A glutamate sat in one of the target's loops, between a proline and a phenylalanine, with several side chains of the starting binder gathered around it. The target was a peptidase S1 domain-containing protein from Cellia, and the binder was a 71-residue minibinder.

The target sequence was: MKLCLIVASLCCFTIVRAQIRQVGAKDVSVQQYPFIAVISYARQLIGNGALIAPKWILTSASAVYSYPDSEYNVALGASDFYGSGKWYKVGQIFRHPEFVGWDYNIAMVLIRGKVQYTDTIQPIAIGTSFPETIEVTMLSYGQNEHNTTHLRGATYTLISDNTDCIRLLDEYMAKEMIWNRNGFCMIPPPGTIQGQWFNDAGAPMVAQGQLYAVFAFAEHEGGLNEGSVATRVASFHGWIQTIMSRKP

The binder began as: MKERFKNDLPAIYVLYQLSKINDEDVNDEEFEELLKKLPEDAREAYKNASPRQKRVVKYYAKNPKKMDFLK

Every structure and outcome here was a model's prediction, untested by experiment. I will use "position" for the binder, while names such as E98, our glutamate, belong to the target unless I say otherwise.

The first mutant changed R to L at position 52 and L to I at position 70. The arginine had formed a salt bridge with E98, hydrogen-bonded to the E98 and V100 backbone and leaned on Y104; the leucine had touched Y65. Predicted binding was far weaker. No reliable complex emerged, plausibly because leucine could replace none of arginine's polar bonds.

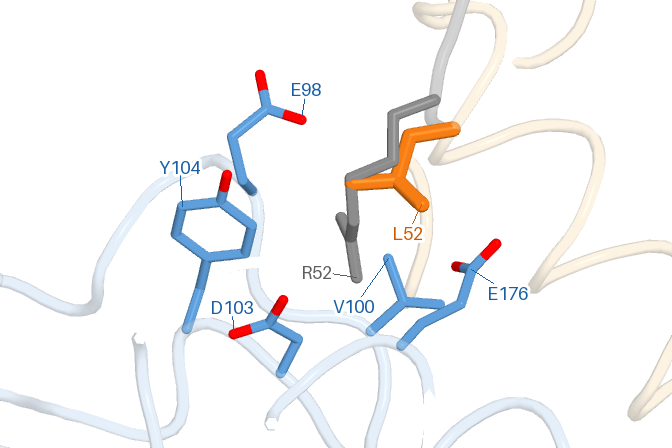
R to L at position 52 near E98, V100 and Y104, with the old side chain gray, the new one orange and target residues blue. Throughout, dashed lines are the polar contacts of just the one model drawn; the discussion ignores those that don't recur across predictions.

Next came F to H at position 5, Q to E at 53, R to V at 55 and D to E at 68. The originals had met Y65, P97 and E98, E176, and marginally W102, respectively. Predicted affinity fell steeply, leaving no dependable pose. Losing the E176 salt bridge while placing an acid beside E98 may have been costly.

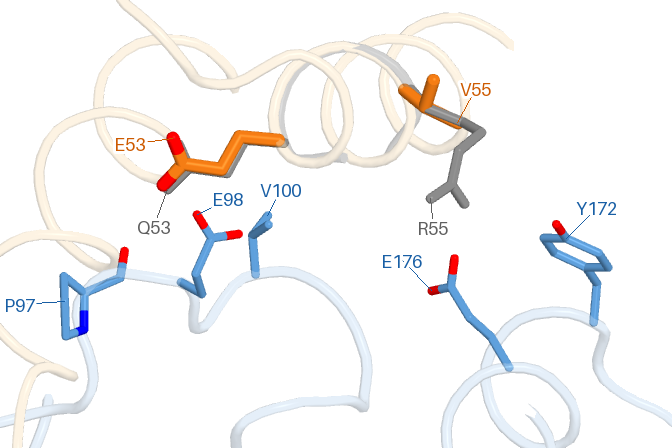
R to V at position 55 and Q to E at 53, overlaid on the earlier pose near E98 and E176.

Another mutant changed R to V at position 4, D to N at 8, V to R at 56 and D to V at 68. Position 4 had touched Y65, 8 had paired with R95, 56 had rested on V100 and M173, and 68 had grazed W102. These mutations likely disfavored complex formation strongly. The placement became uncertain, perhaps because arginine fitted poorly on that nonpolar patch.

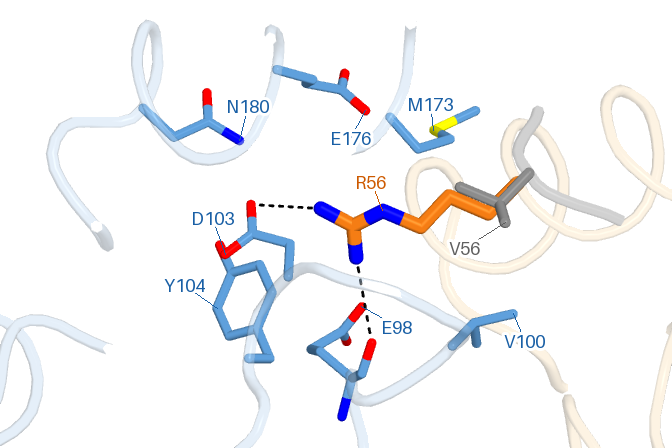
V to R at position 56, near V100 and M173.

Then came L to F at position 15, Q to M at 53, R to H at 55 and F to L at 69. The originals had brushed V100, bonded to P97's backbone, paired with E176, and covered V100, G101 and F217, respectively. Versus the running best, this was probably a much weaker binder. It had no credible pose, and the lost salt bridge was one suspect among several.

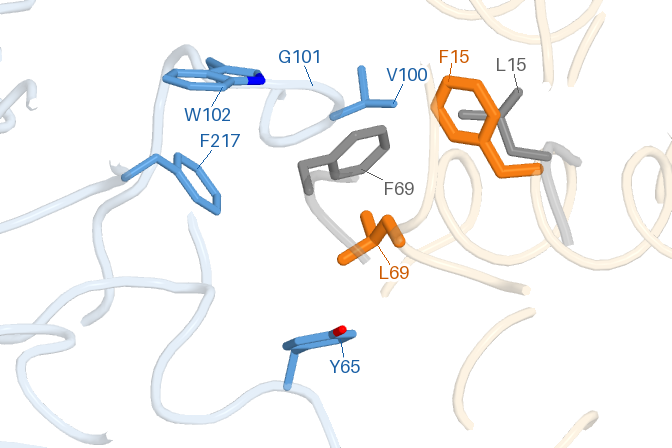
F to L at position 69 and L to F at 15, overlaid on the earlier pose near V100, G101 and F217.

The following mutant changed M to L at position 1, I to F at 12, D to L at 68 and L to V at 70, which had touched S66, F99 and V100, W102 faintly, and Y65, respectively. Predicted binding was weaker. The binder shifted, its new phenylalanine met Y65, and position 70 lost steady contact. The ring may have been too bulky for isoleucine's place.

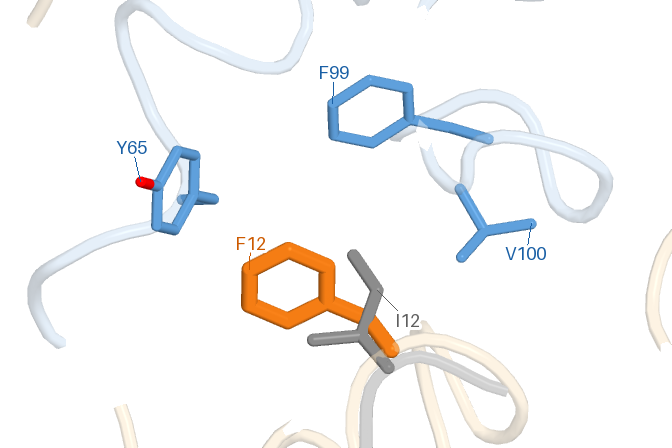
I to F at position 12, near Y65, F99 and V100.

Next were R to H at position 4 and F to L at 5. Both had lain against Y65, with the arginine also near the positive R95. Predicted affinity rose, and this became the running best. Histidine hydrogen-bonded to the Y65 and Y67 backbone and rested on Y67 and P68, while leucine only skimmed Y65. The binder's Y60 gained a hydrogen bond to W102. Relieving charge repulsion may have helped, though neither mutation was tried alone.

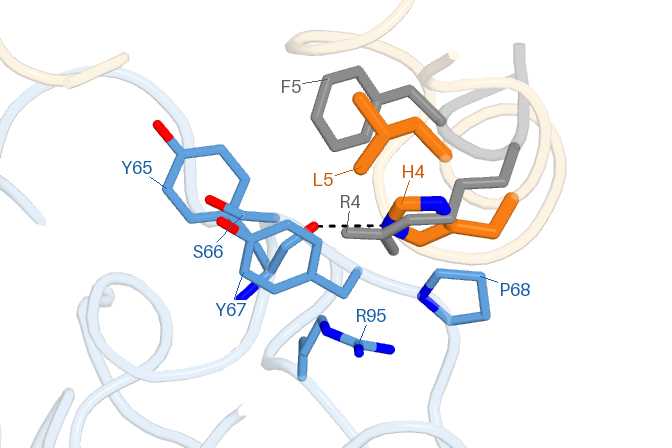
R to H at position 4 and F to L at 5, near Y65, Y67, P68 and R95.

Onto that background went D to P at position 8, L to N at 9, V to I at 26 and R to H at 52. Positions 8 and 52 had held salt bridges to R95 and E98, position 9 had nestled against Y65, R95 and F99, and 26 had no steady contact. The set likely disfavored complex formation heavily. Asparagine bonded to F99's backbone and histidine still touched E98 and Y104, but both bridges vanished, a plausible cause.

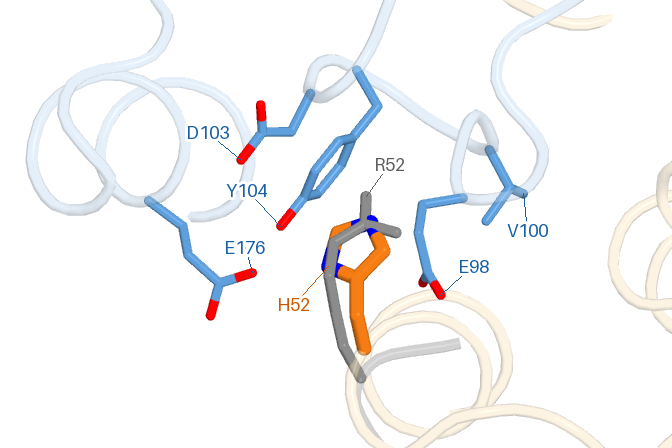
R to H at position 52, near E98 and Y104.

Another mutant changed L to F at position 5, which had skimmed Y65, and V to S at 56, which had covered V100 and M173. Against the running best, it was probably far weaker. Phenylalanine regained Y65, but serine lost M173. Since the starting design had managed with that phenylalanine, I suspected the small, polar serine.

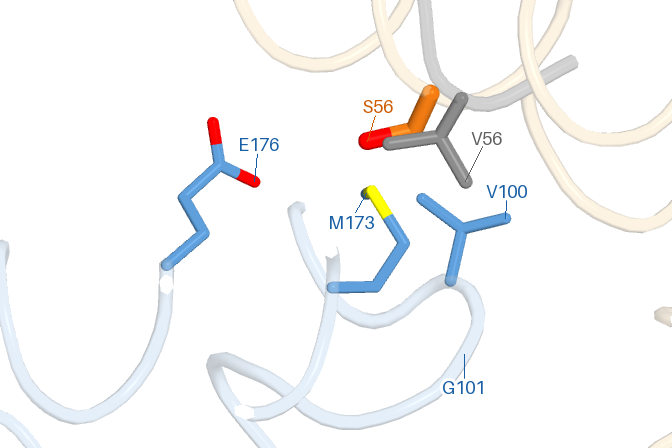
V to S at position 56, near V100 and M173.

Then came L to I at position 5, still grazing Y65, and F to S at 69, where the ring had covered V100, G101 and F217. Predicted binding was about the same, and the running best stayed. Serine made only glancing contacts, but the binder's L70 moved from Y65 onto G101, W102 and F217, apparently standing in for the ring.

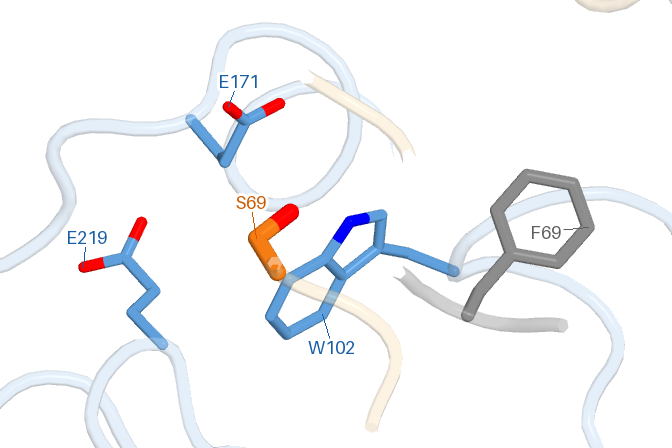
F to S at position 69, with the old binder overlaid on the new pose near W102, E171 and E219.

The next mutant changed H to F at position 4, which had engaged Y65, Y67 and P68, and I to M at 12, which had touched F99 and V100. Predicted affinity held roughly steady, and neither was kept. Methionine retained both partners, while phenylalanine lay along S66, Y67 and P68, perhaps making up in packing for the lost hydrogen bonds.

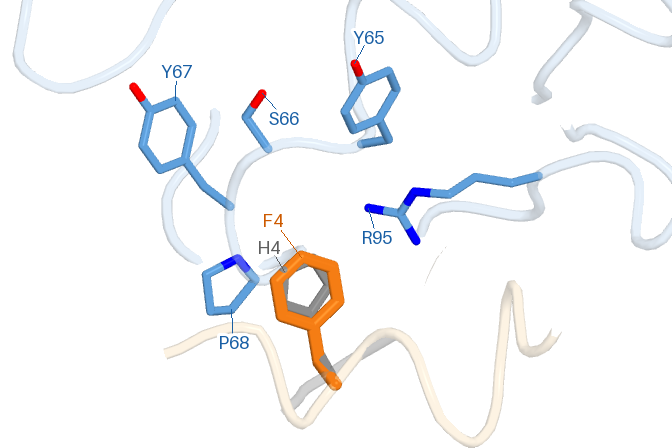
H to F at position 4, near S66, Y67 and P68.

Next came H to K at position 4, A to I at 11, S to H at 50 and F to Y at 69. The originals had met Y67 and P68, V100, E98, and the patch around F217, respectively. Together they likely disfavored complex formation sharply. No trustworthy pose remained; crowding and a renewed positive charge near R95 were both possible reasons.

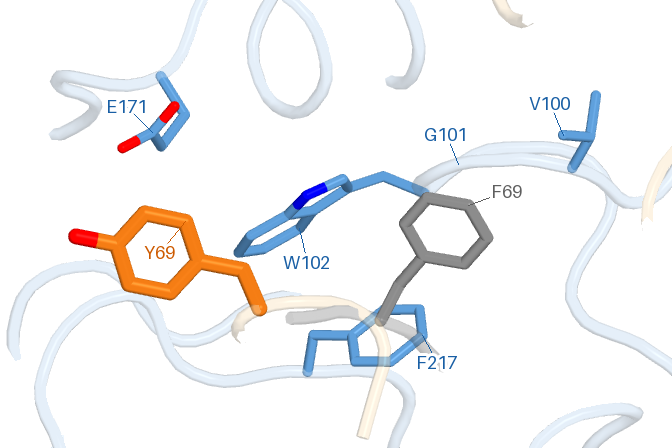
F to Y at position 69, overlaid on the earlier pose near G101, W102 and F217.

A further mutant changed L to Y at position 9, L to E at 15, R to I at 55 and L to Q at 70. The leucines had touched Y65, R95 and F99, the edge of V100, and Y65, respectively, and the arginine had paired with E176. It was probably much weaker than the running best. Without a settled pose, I could not separate the lost bridge from the disturbed packing.

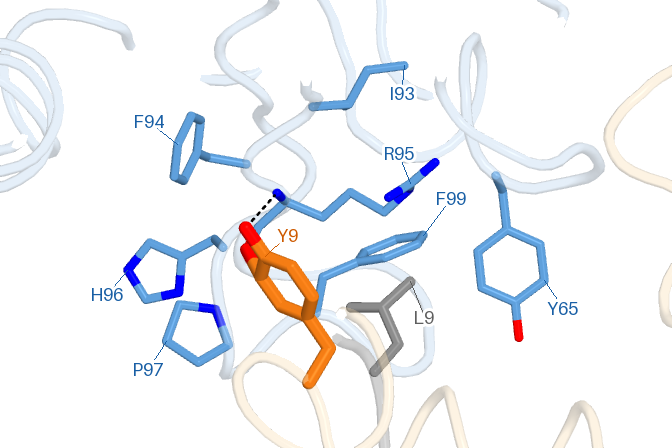
L to Y at position 9, near Y65, R95 and F99.

Then came R to Q at position 52, E98's salt-bridge partner, and L to V at 70, beside Y65. Predicted binding was far weaker. Glutamine only brushed E98, Y104 and E176, and valine hardly reached Y65. A neutral amide seemingly could not replace the longer, charged arginine, although valine may have contributed.

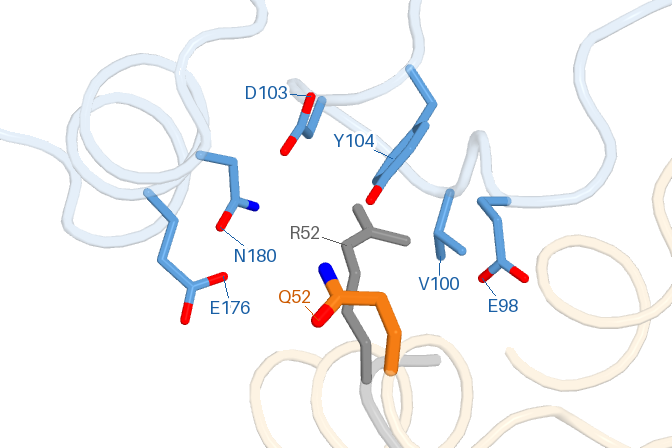
R to Q at position 52, near E98, Y104 and E176.

Another mutant changed L to K at position 5, R to I at 52, R to H at 55 and L to S at 70. The leucines had bordered Y65, and the arginines had paired with E98 and E176. Predicted affinity dropped steeply. The complex was unresolved, plausibly because both acids lost their partners.

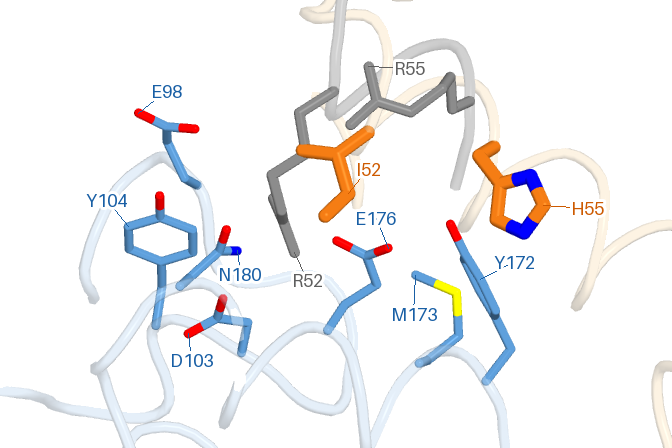
R to I at position 52 and R to H at 55, near E98 and E176.

Next were D to V at position 8, R95's partner, and L to N at 9, which had lain against Y65, R95 and F99. The pair likely disfavored complex formation. Valine touched R95 without a salt bridge, and asparagine traded packing for a bond to F99's backbone. The loss was milder than when the same asparagine accompanied other mutations, including histidine at position 52.

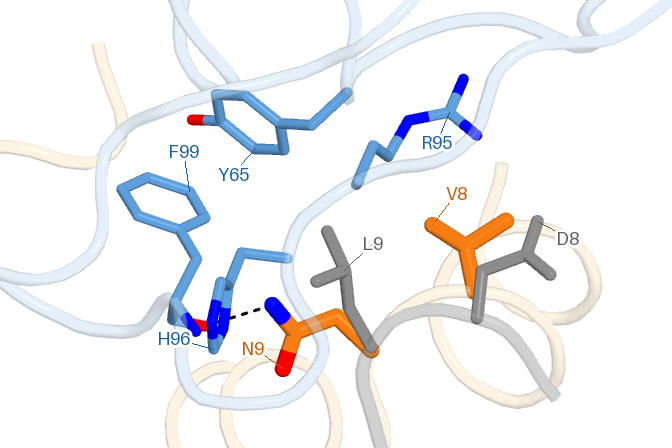
L to N at position 9 and D to V at 8, near Y65, R95 and F99.

Then came H to F at position 4, L to F at 15, Q to L at 53 and F to N at 69. The originals had engaged Y65, Y67 and P68, grazed V100, bonded to P97's backbone, and covered V100, G101 and F217, respectively. This was probably a stronger binder than the running best, and replaced it. In a shifted pose, position 4 lay along S66 to P68, 15 reached I6, 53 rested on E98, and 69 hydrogen-bonded to E171. The binder's L70 again covered G101, W102 and F217. The new contacts may have helped, but no single mutation could be credited.

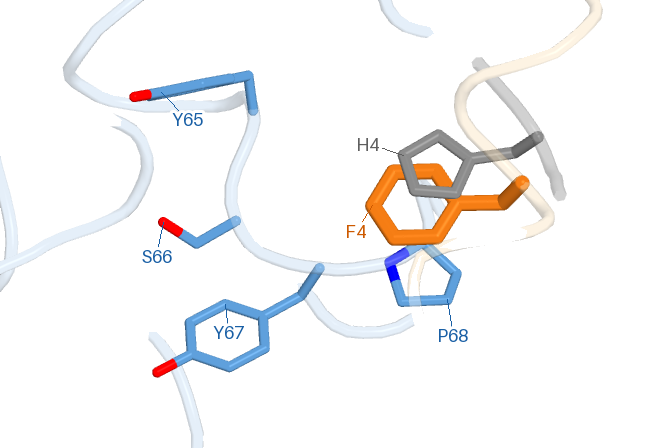
H to F at position 4, near Y65, S66, Y67 and P68.

That design received Y to L at position 60 and K to L at 71. Tyrosine had touched G101 and M173 and hydrogen-bonded to W102; lysine had lain along A218 to E221. Predicted binding was far weaker. The pose moved, the leucines met W102 and Y65, respectively, and position 69 lost E171. Leucine probably suited neither the hydrogen-bonding role nor the acidic loop.

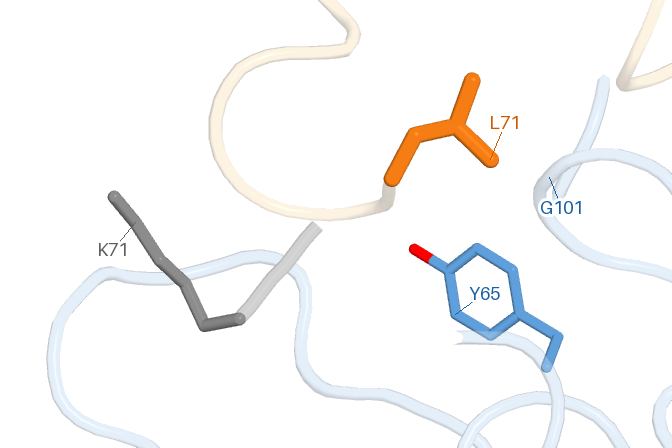
K to L at position 71, with the old binder overlaid on the new pose near Y65 and G101.

Another mutant changed S to P at position 50 and R to K at 52, both hydrogen-bonded to E98. Predicted affinity fell sharply, with no convincing pose. Lysine kept the charge but lacked arginine's branched head, and proline had no hydroxyl, so either could have been responsible.

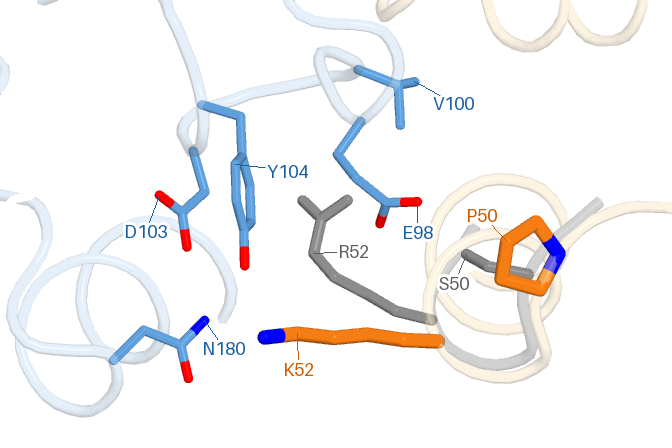
R to K at position 52 and S to P at 50, overlaid on the earlier pose near E98 and Y104.

The best design overall carried F at position 4, L at 5, F at 15, L at 53 and N at 69. It had a confidently modelled interface and was predicted to bind better than the start.

Its sequence was: MKEFLKNDLPAIYVFYQLSKINDEDVNDEEFEELLKKLPEDAREAYKNASPRLKRVVKYYAKNPKKMDNLK

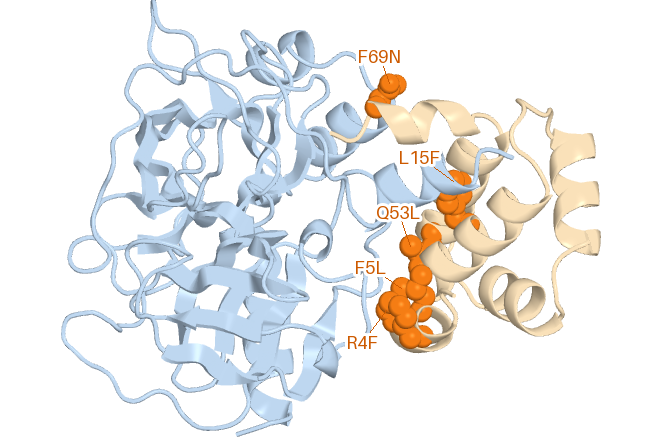
The final complex, with the target pale blue, the binder pale orange and side chains differing from the start as orange spheres.

So what did this target want? The predictions favored arginine at position 52 and serine at 50 for E98, arginine at 55 for E176, and aspartate at 8 for R95. They favored nonpolar side chains at 9, 12 and 56 over F99, V100 and M173, and a neutral ring at 4 against Y67 and P68. They also favored tyrosine at 60 for W102, leucine at 70 for F217, and lysine at 71 along the acidic loop, while 69 could be small and polar.

The things to avoid were losing those salt bridges, putting polar residues at 9 or 56, and placing a positive charge at 4. Every mutant that altered position 52 or 55 was predicted to bind far more weakly, though each carried other mutations too.